# Binding an arginine-rich surface on a Micromonospora protein

The site posed a problem of mixed chemistry: exposed leucine, valine and isoleucine side chains lay among arginines on neighboring helices and their adjoining loops. A binder had to cover nonpolar surface while accommodating long, flexible, positively charged groups. The target was the mycothiol-dependent maleylpyruvate isomerase metal-binding domain-containing protein from Micromonospora.

Target sequence: MACVACYRRSYLDGVAAVAEVCAGYQPADWARTGPCAPWSSLDVLRHLHATAQESVTGHREILRSGPKELMTSAELAAFNARSLVLLPVVAPPVALRSFKAAATRYLRVASAIPDLPSYTFRGRTWDARCSIGVLAVEWHLHAWDLATTVGRAYHPREPALLADAFRGGMAYLDPPAADDWPGLLRAAGRTLRVTHPV

The starting design, a 75-residue helical minibinder: MLSDKERDKKRKEHFKKLDKLVAEANKQVKAKGLPPISSEDVILDPEYVLKHSKLDPKLDKKMFKLARKMYRNLN

Folding the sequences together gives this model.
Amino acid sequence: MACVACYRRSYLDGVAAVAEVCAGYQPADWARTGPCAPWSSLDVLRHLHATAQESVTGHREILRSGPKELMTSAELAAFNARSLVLLPVVAPPVALRSFKAAATRYLRVASAIPDLPSYTFRGRTWDARCSIGVLAVEWHLHAWDLATTVGRAYHPREPALLADAFRGGMAYLDPPAADDWPGLLRAAGRTLRVTHPV
Amino acid sequence: MLSDKERDKKRKEHFKKLDKLVAEANKQVKAKGLPPISSEDVILDPEYVLKHSKLDPKLDKKMFKLARKMYRNLN
């Protein structure tokens, strides 16, 4: 069973991986599309910022009003697309800084309340610890998306930990069949050419 | 183990008390020209609250004592 400290480490590794991959980008690379087509790499980075920011806002609401029902996969895809339309377009260094700041804030927020009942889906309830794990999975998946766009391989350090996090909190998706990185990518729709950002 | 109804009642009771303390703190924060703090941030982002409410240690102590009680009661 994964602990808060393990999920926190993997979460921070994912943020660092996104930043490291972005540091290798040339200016023209930001307009390229990759596994999240039709989203450009800049759109992927802006989506990362929106996800982290929305997670902070979400836990404020959860604390005051109680757990929130998770969206289905289709609902989440539509929500993410709308969030990008509403988010101001900024230069890539600004988008990266904004993502890092929001992700750092979310980790503090969720770490303050790891046992708080936070999300429900079809009668099951997850806490904020599970949410740290879910966002760690998101950060590593999108680090892979950004790396793949520029022809670079990416492998997270602890794929079994990410598989545990996926099963523990991504209830809107079928679980990975294997505890390795290819299994995670398949479960997240990457190897089937599904372009739902997760 | 609290029922969902009991947990919601406690949540409302605790936020009623915490909102009053935060409103008092925000009088001091506003007097210094600083942005207001939110009651949720007393629990969720204590570093932010400490930075903005250092002006009254007694009020800070009350807010954080209540926040810890609230978290225990909502689990």

Every structure and every verdict on binding here came from computation, not from experiment.

In the starting model, the binder's first helix presented R11, F15 and D19 to the target stretch from L63 to S65. Binder residues E40, D41, I43, L44 and D45, in and just after the second helix, spanned both target helices. Near the binder's C terminus, Y71 and N75 met the target loop containing I113 and D115. Each candidate was a single mutation of the best design so far and was compared with it.

## N75T

N75T, at the binder's last residue, was favored by the calculation. Threonine rested against the target's D115 as asparagine had, and binder Y71 gained a hydrogen bond to that aspartate. The branched side chain may have settled the chain end in a way that helped its neighbor. The mutation was carried forward.

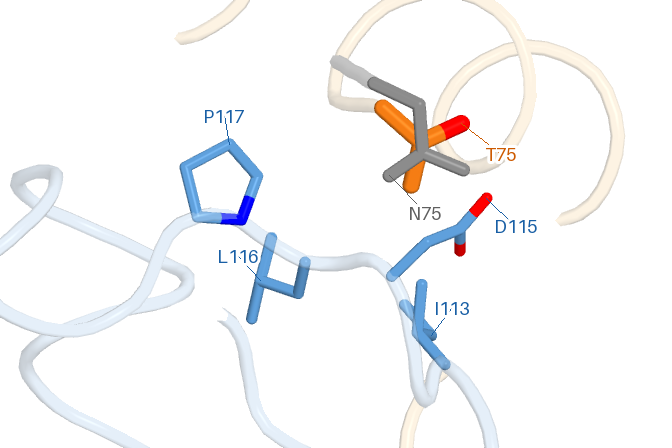
N75T beside target I113, D115, L116 and P117, with the old side chain in gray, the new one in orange and target residues in blue. The close-ups each come from a single predicted structure, whose polar contacts are dashed; the description keeps to bonds found in a majority of the models.

## I43V

The I43V candidate came out ahead in the prediction. Isoleucine in the binder's second helix had touched target L63 and I113, whereas valine, shorter by a carbon, reached only L63. Elsewhere, binder R7 came against target P117, and the new hydrogen bond from binder Y71 to target D115 disappeared. A small adjustment in how the binder sat may have outweighed the lost contacts. V43 was kept alongside T75.

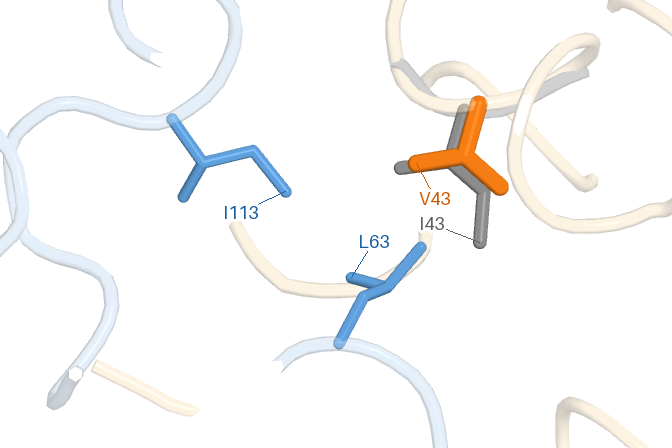
I43V with target L63 and I113.

## L44V

The calculation disfavored L44V, at the next position along the helix. Leucine had lain against target H59, R60, L63 and V109. Valine kept L63 and V109 but exchanged H59 and R60 for A112 and I113, while binder R7 left target P117. Leucine's longer reach toward H59 and R60 seemed to matter more than the replacement contacts, and it stayed.

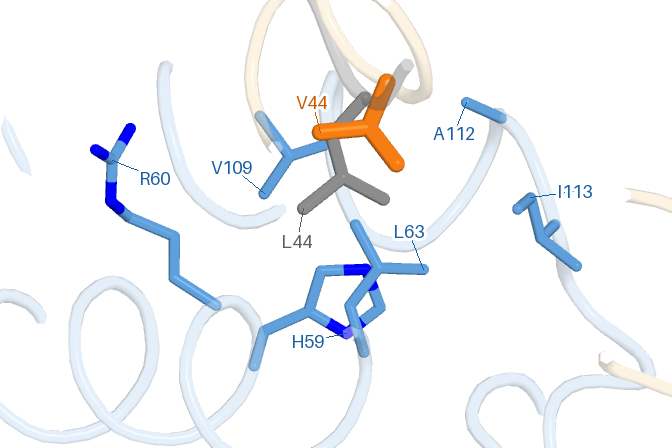
L44V among target H59, R60, L63, V109, A112 and I113.

## Y71V

With Y71V, in the binder's fourth helix, the design came out ahead in the prediction. By this stage tyrosine touched only target I113, and valine did the same. A compact aliphatic group is a reasonable partner for isoleucine, but the unchanged contact did not explain the gain. The best design so far now carried I43V+Y71V+N75T.

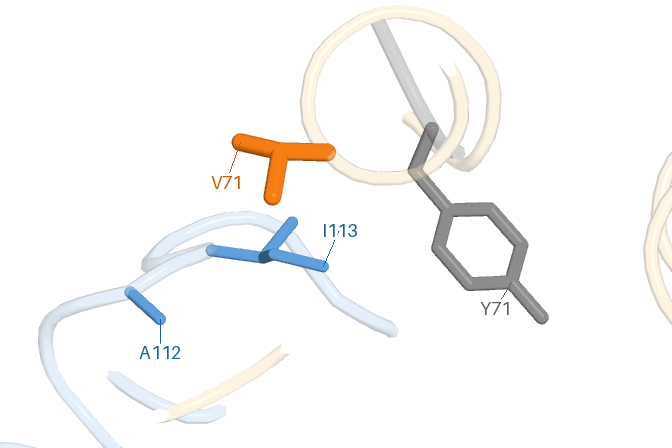
Y71V near target A112 and I113, with the old binder laid onto the new pose.

## E40Q

E40Q left the prediction about level. Glutamate in the binder's second helix had lain along target R60, L63 and R64 and formed a salt bridge with R64. Glutamine, similar in shape but neutral, kept those neighbors without the salt bridge. The negative charge therefore appeared dispensable here, perhaps because binder D19 also paired with R64. The mutation was not adopted.

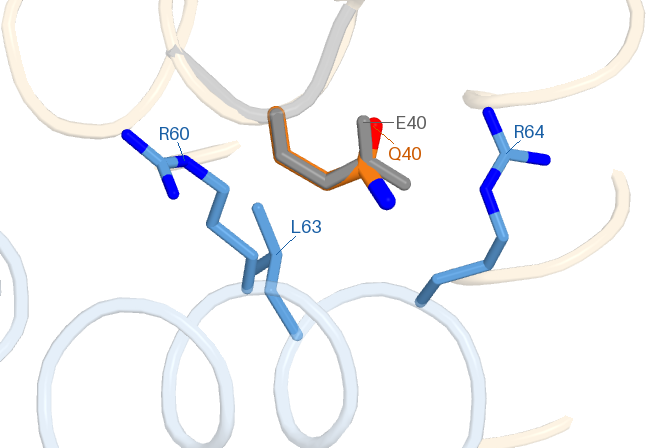
E40Q with target R60, L63 and R64.

## L44Y

L44Y fell far behind in the prediction. Tyrosine retained leucine's contacts with target H59, R60, L63 and V109, added I113 and made a hydrogen bond to the H59 backbone. Binder Y48, however, lost its contact with target R105. The rigid ring and polar hydroxyl probably fitted poorly in a space that suited leucine, so extra contacts did not mean a better interface. L44 was retained.

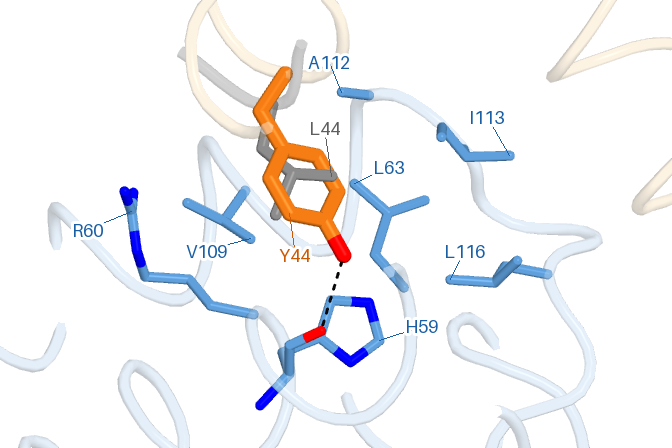
L44Y surrounded by target H59, R60, L63, V109, A112, I113 and L116.

## D45Y

D45Y, in the loop after the binder's second helix, was disfavored by the calculation. Aspartate had formed salt bridges with target R105 and R108, while tyrosine only lay against them. Binder E47 picked up a salt bridge to R108 and binder L44 reached target I113, but binder Y48 parted from R105. These rearrangements apparently could not replace a carboxylate serving both arginines, and D45 remained.

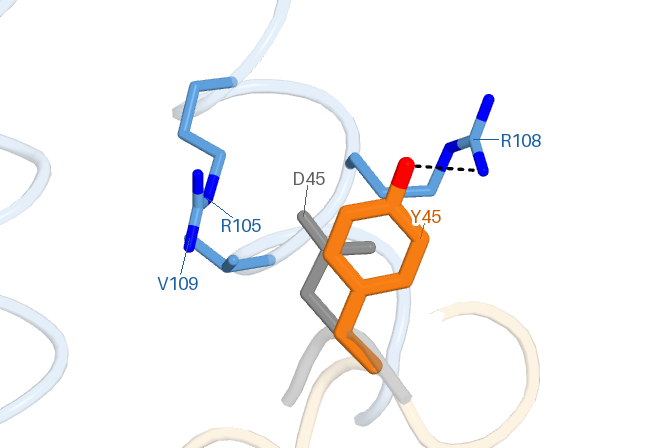
D45Y with target R105, R108 and V109.

## E40R

The charge reversal E40R was strongly disfavored by the calculation. The binder took a different pose, in which arginine formed a salt bridge with target E54 and touched target L86, replacing glutamate's contacts with R60, L63 and R64. Repulsion from the target's arginines plausibly made the original placement unattractive. The candidate was set aside.

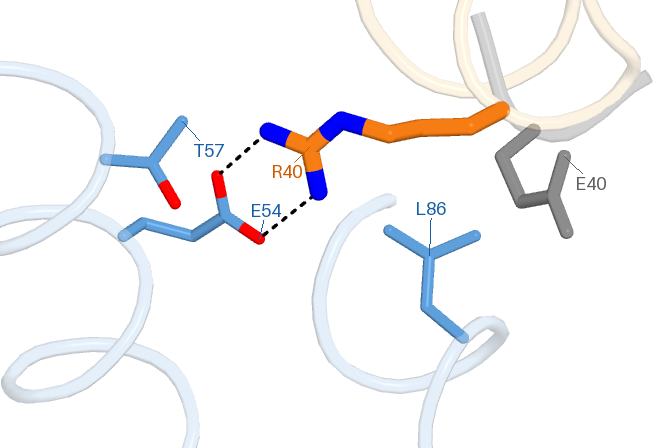
E40R near target E54, T57 and L86, with the old binder laid onto the new pose.

## F15H

In the binder's first helix, F15H came out far behind in the prediction. Phenylalanine had covered target L63 and R64, but histidine found no lasting partner. Binder R11 also lost its hydrogen bond to the L63 backbone and its contacts with target R64 and S65.

New interactions appeared elsewhere, between binder E40 and target R60, binder Y48 and target R108, and binder L74 and target L63, without making up the loss. The smaller, more polar ring seemed unable to hold the first helix against the target. F15 stayed.

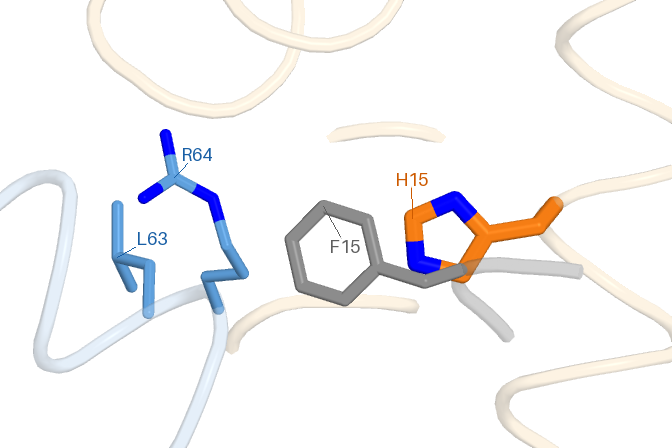
F15H beside target L63 and R64.

## L44P

The L44P candidate came out behind in the prediction. Proline touched target L63 and V109 but lacked leucine's reach to H59 and R60. Binder E40 and V43 both lost target L63, and binder Y48 lost target R105, although binder S38 gained a hydrogen bond to R60. Proline has no backbone amide hydrogen and may have distorted the end of the helix as well as covering less surface. It was not kept.

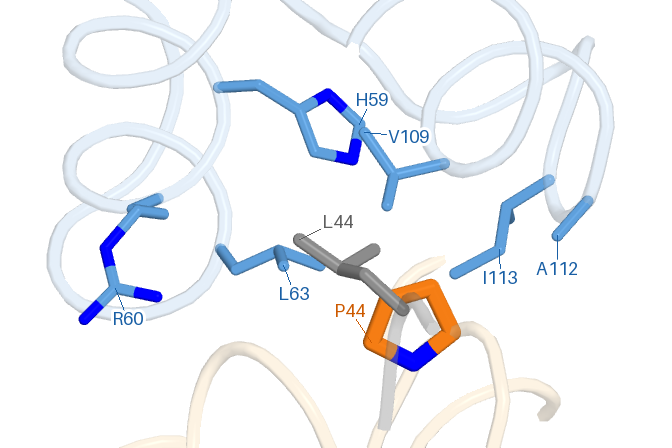
L44P among target H59, R60, L63, V109, A112 and I113.

## R7L

R7L made no appreciable difference to the prediction. Arginine and leucine both touched target P117 from the binder's first helix. This suggested that the peripheral contact needed only some hydrocarbon surface, which either side chain could supply. The best design so far kept R7.

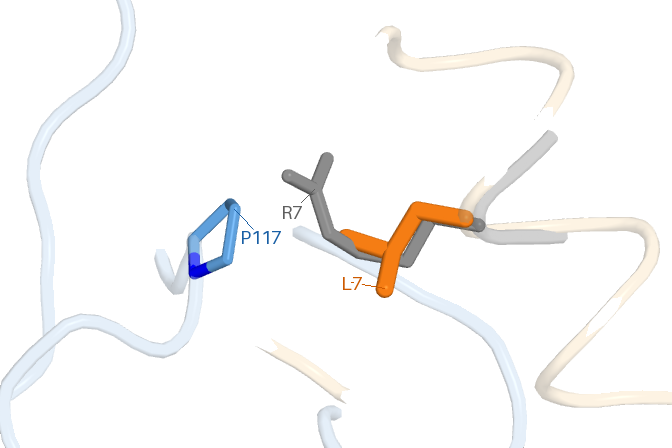
R7L next to target P117.

## R11K

The calculation neither favored nor disfavored R11K. Arginine had donated a hydrogen bond to the backbone of target L63 and leaned on R64 and S65, whereas lysine bonded to the backbones of L63 and R64. Binder L74 gained contact with target I113 as binder T75 lost target D115. Either long, positive side chain seemed able to serve the backbone carbonyls at the end of the target helix. R11 was left in place.

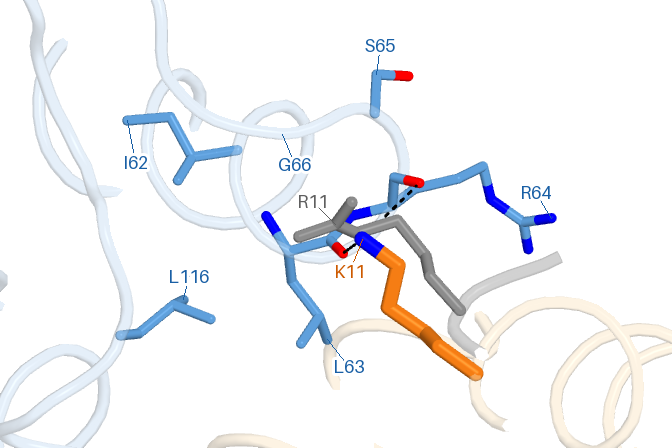
R11K with target I62, L63, R64, S65, G66 and L116.

## Y48H

Y48H, in the binder's third helix, came out roughly even in the prediction. Tyrosine had rested on target R105, which histidine only grazed. That contact thus appeared to contribute little, and its loss was unlikely to be the main reason that L44Y, D45Y or L44P had fallen behind. The mutation was not carried forward.

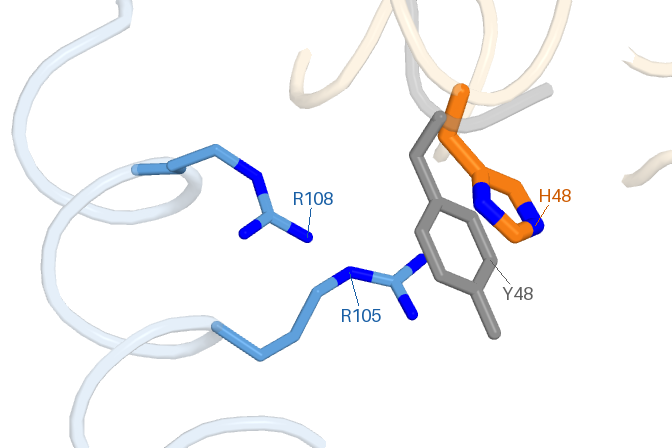
Y48H near target R105 and R108.

## D19K

The calculation strongly disfavored D19K. Aspartate in the binder's first helix had formed a salt bridge with target R64. With lysine, the binder could not be placed reliably, so no new contacts could be read. The likely cause was the exchange of an attractive charge pair for a repulsive one. D19 was retained.

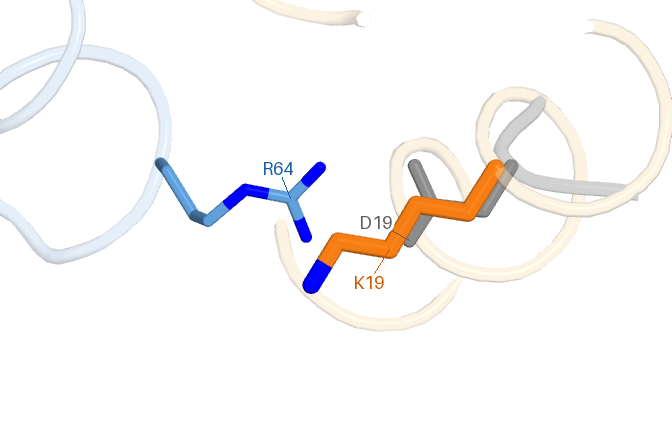
D19K beside target R64, with the variant laid onto the earlier design's pose.

## F15R

F15R put the design far behind in the prediction. Where phenylalanine had sat against target L63 and R64, arginine left the binder's position uncertain. Together with F15H, this suggested a need for a nonpolar face at this position, and a positive charge near R64 may have added to the penalty. The candidate was dropped.

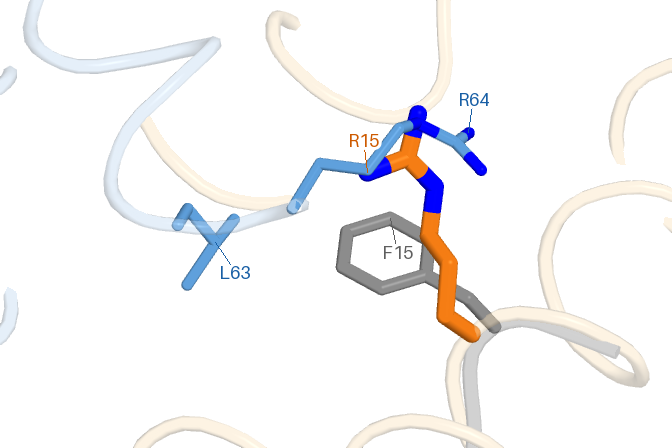
F15R with target L63 and R64, with the variant laid onto the earlier design's pose.

## E40K

E40K was heavily disfavored by the calculation. Lysine still touched target R60 and R64 and formed a salt bridge with target E61, but it gave up glutamate's L63 contact and R64 salt bridge and brought its charge close to R60. Binder D41 lost its salt bridge to target R105, and binder Y48 also left that residue, while binder S38 gained a hydrogen bond to R60. Since glutamine had been tolerated and arginine had not, the damage probably came from adding positive charge more than from removing negative charge. E40 stayed.

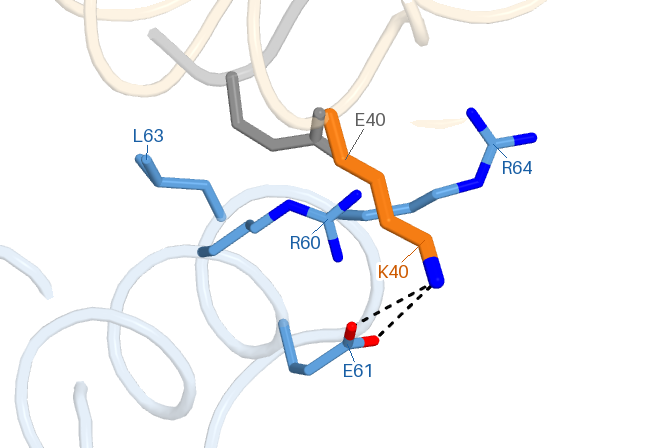
E40K with target R60, E61, L63 and R64.

## I43V+Y71V+N75T

The best design overall carried I43V+Y71V+N75T. It came out far ahead of the starting design in the prediction, and its interface was modelled with confidence.

Final sequence: MLSDKERDKKRKEHFKKLDKLVAEANKQVKAKGLPPISSEDVVLDPEYVLKHSKLDPKLDKKMFKLARKMVRNLT

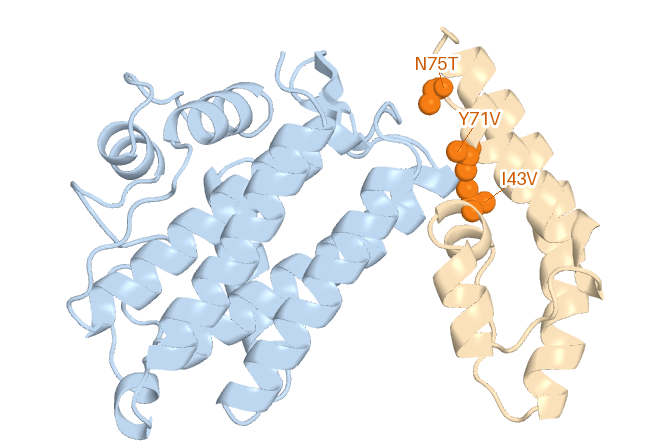
The whole final complex, with the target in pale blue, the binder in pale orange and the side chains that differ from the start as orange spheres.

## What the predictions favored at this site

The predictions favored a closely fitted nonpolar center around target L63, carried by binder F15 and L44. Phenylalanine at position 15 did far better than histidine or arginine. Position 44 preferred leucine's size and shape, with valine and proline behind and tyrosine far behind. Beside and beyond that center, compact branched residues were favored: valine at binder positions 43 and 71, and threonine at 75.

Acidic binder residues met the surrounding target arginines, with D19 and E40 facing R64, and D45 facing R105 and R108. Binder D41 bridged target R60 and R105, though it was never varied. Position 45 preferred aspartate to tyrosine, while position 40 accepted neutral glutamine. Positive charge was accommodated at binder position 11, where arginine or lysine bonded to the target backbone, and positions 7 and 48 tolerated the one substitution tried at each. The changes to avoid, by these predictions, were a positive charge at binder position 15, 19 or 40, a polar ring at 15 or 44, a shorter side chain at 44, and an aromatic replacement for the acid at 45.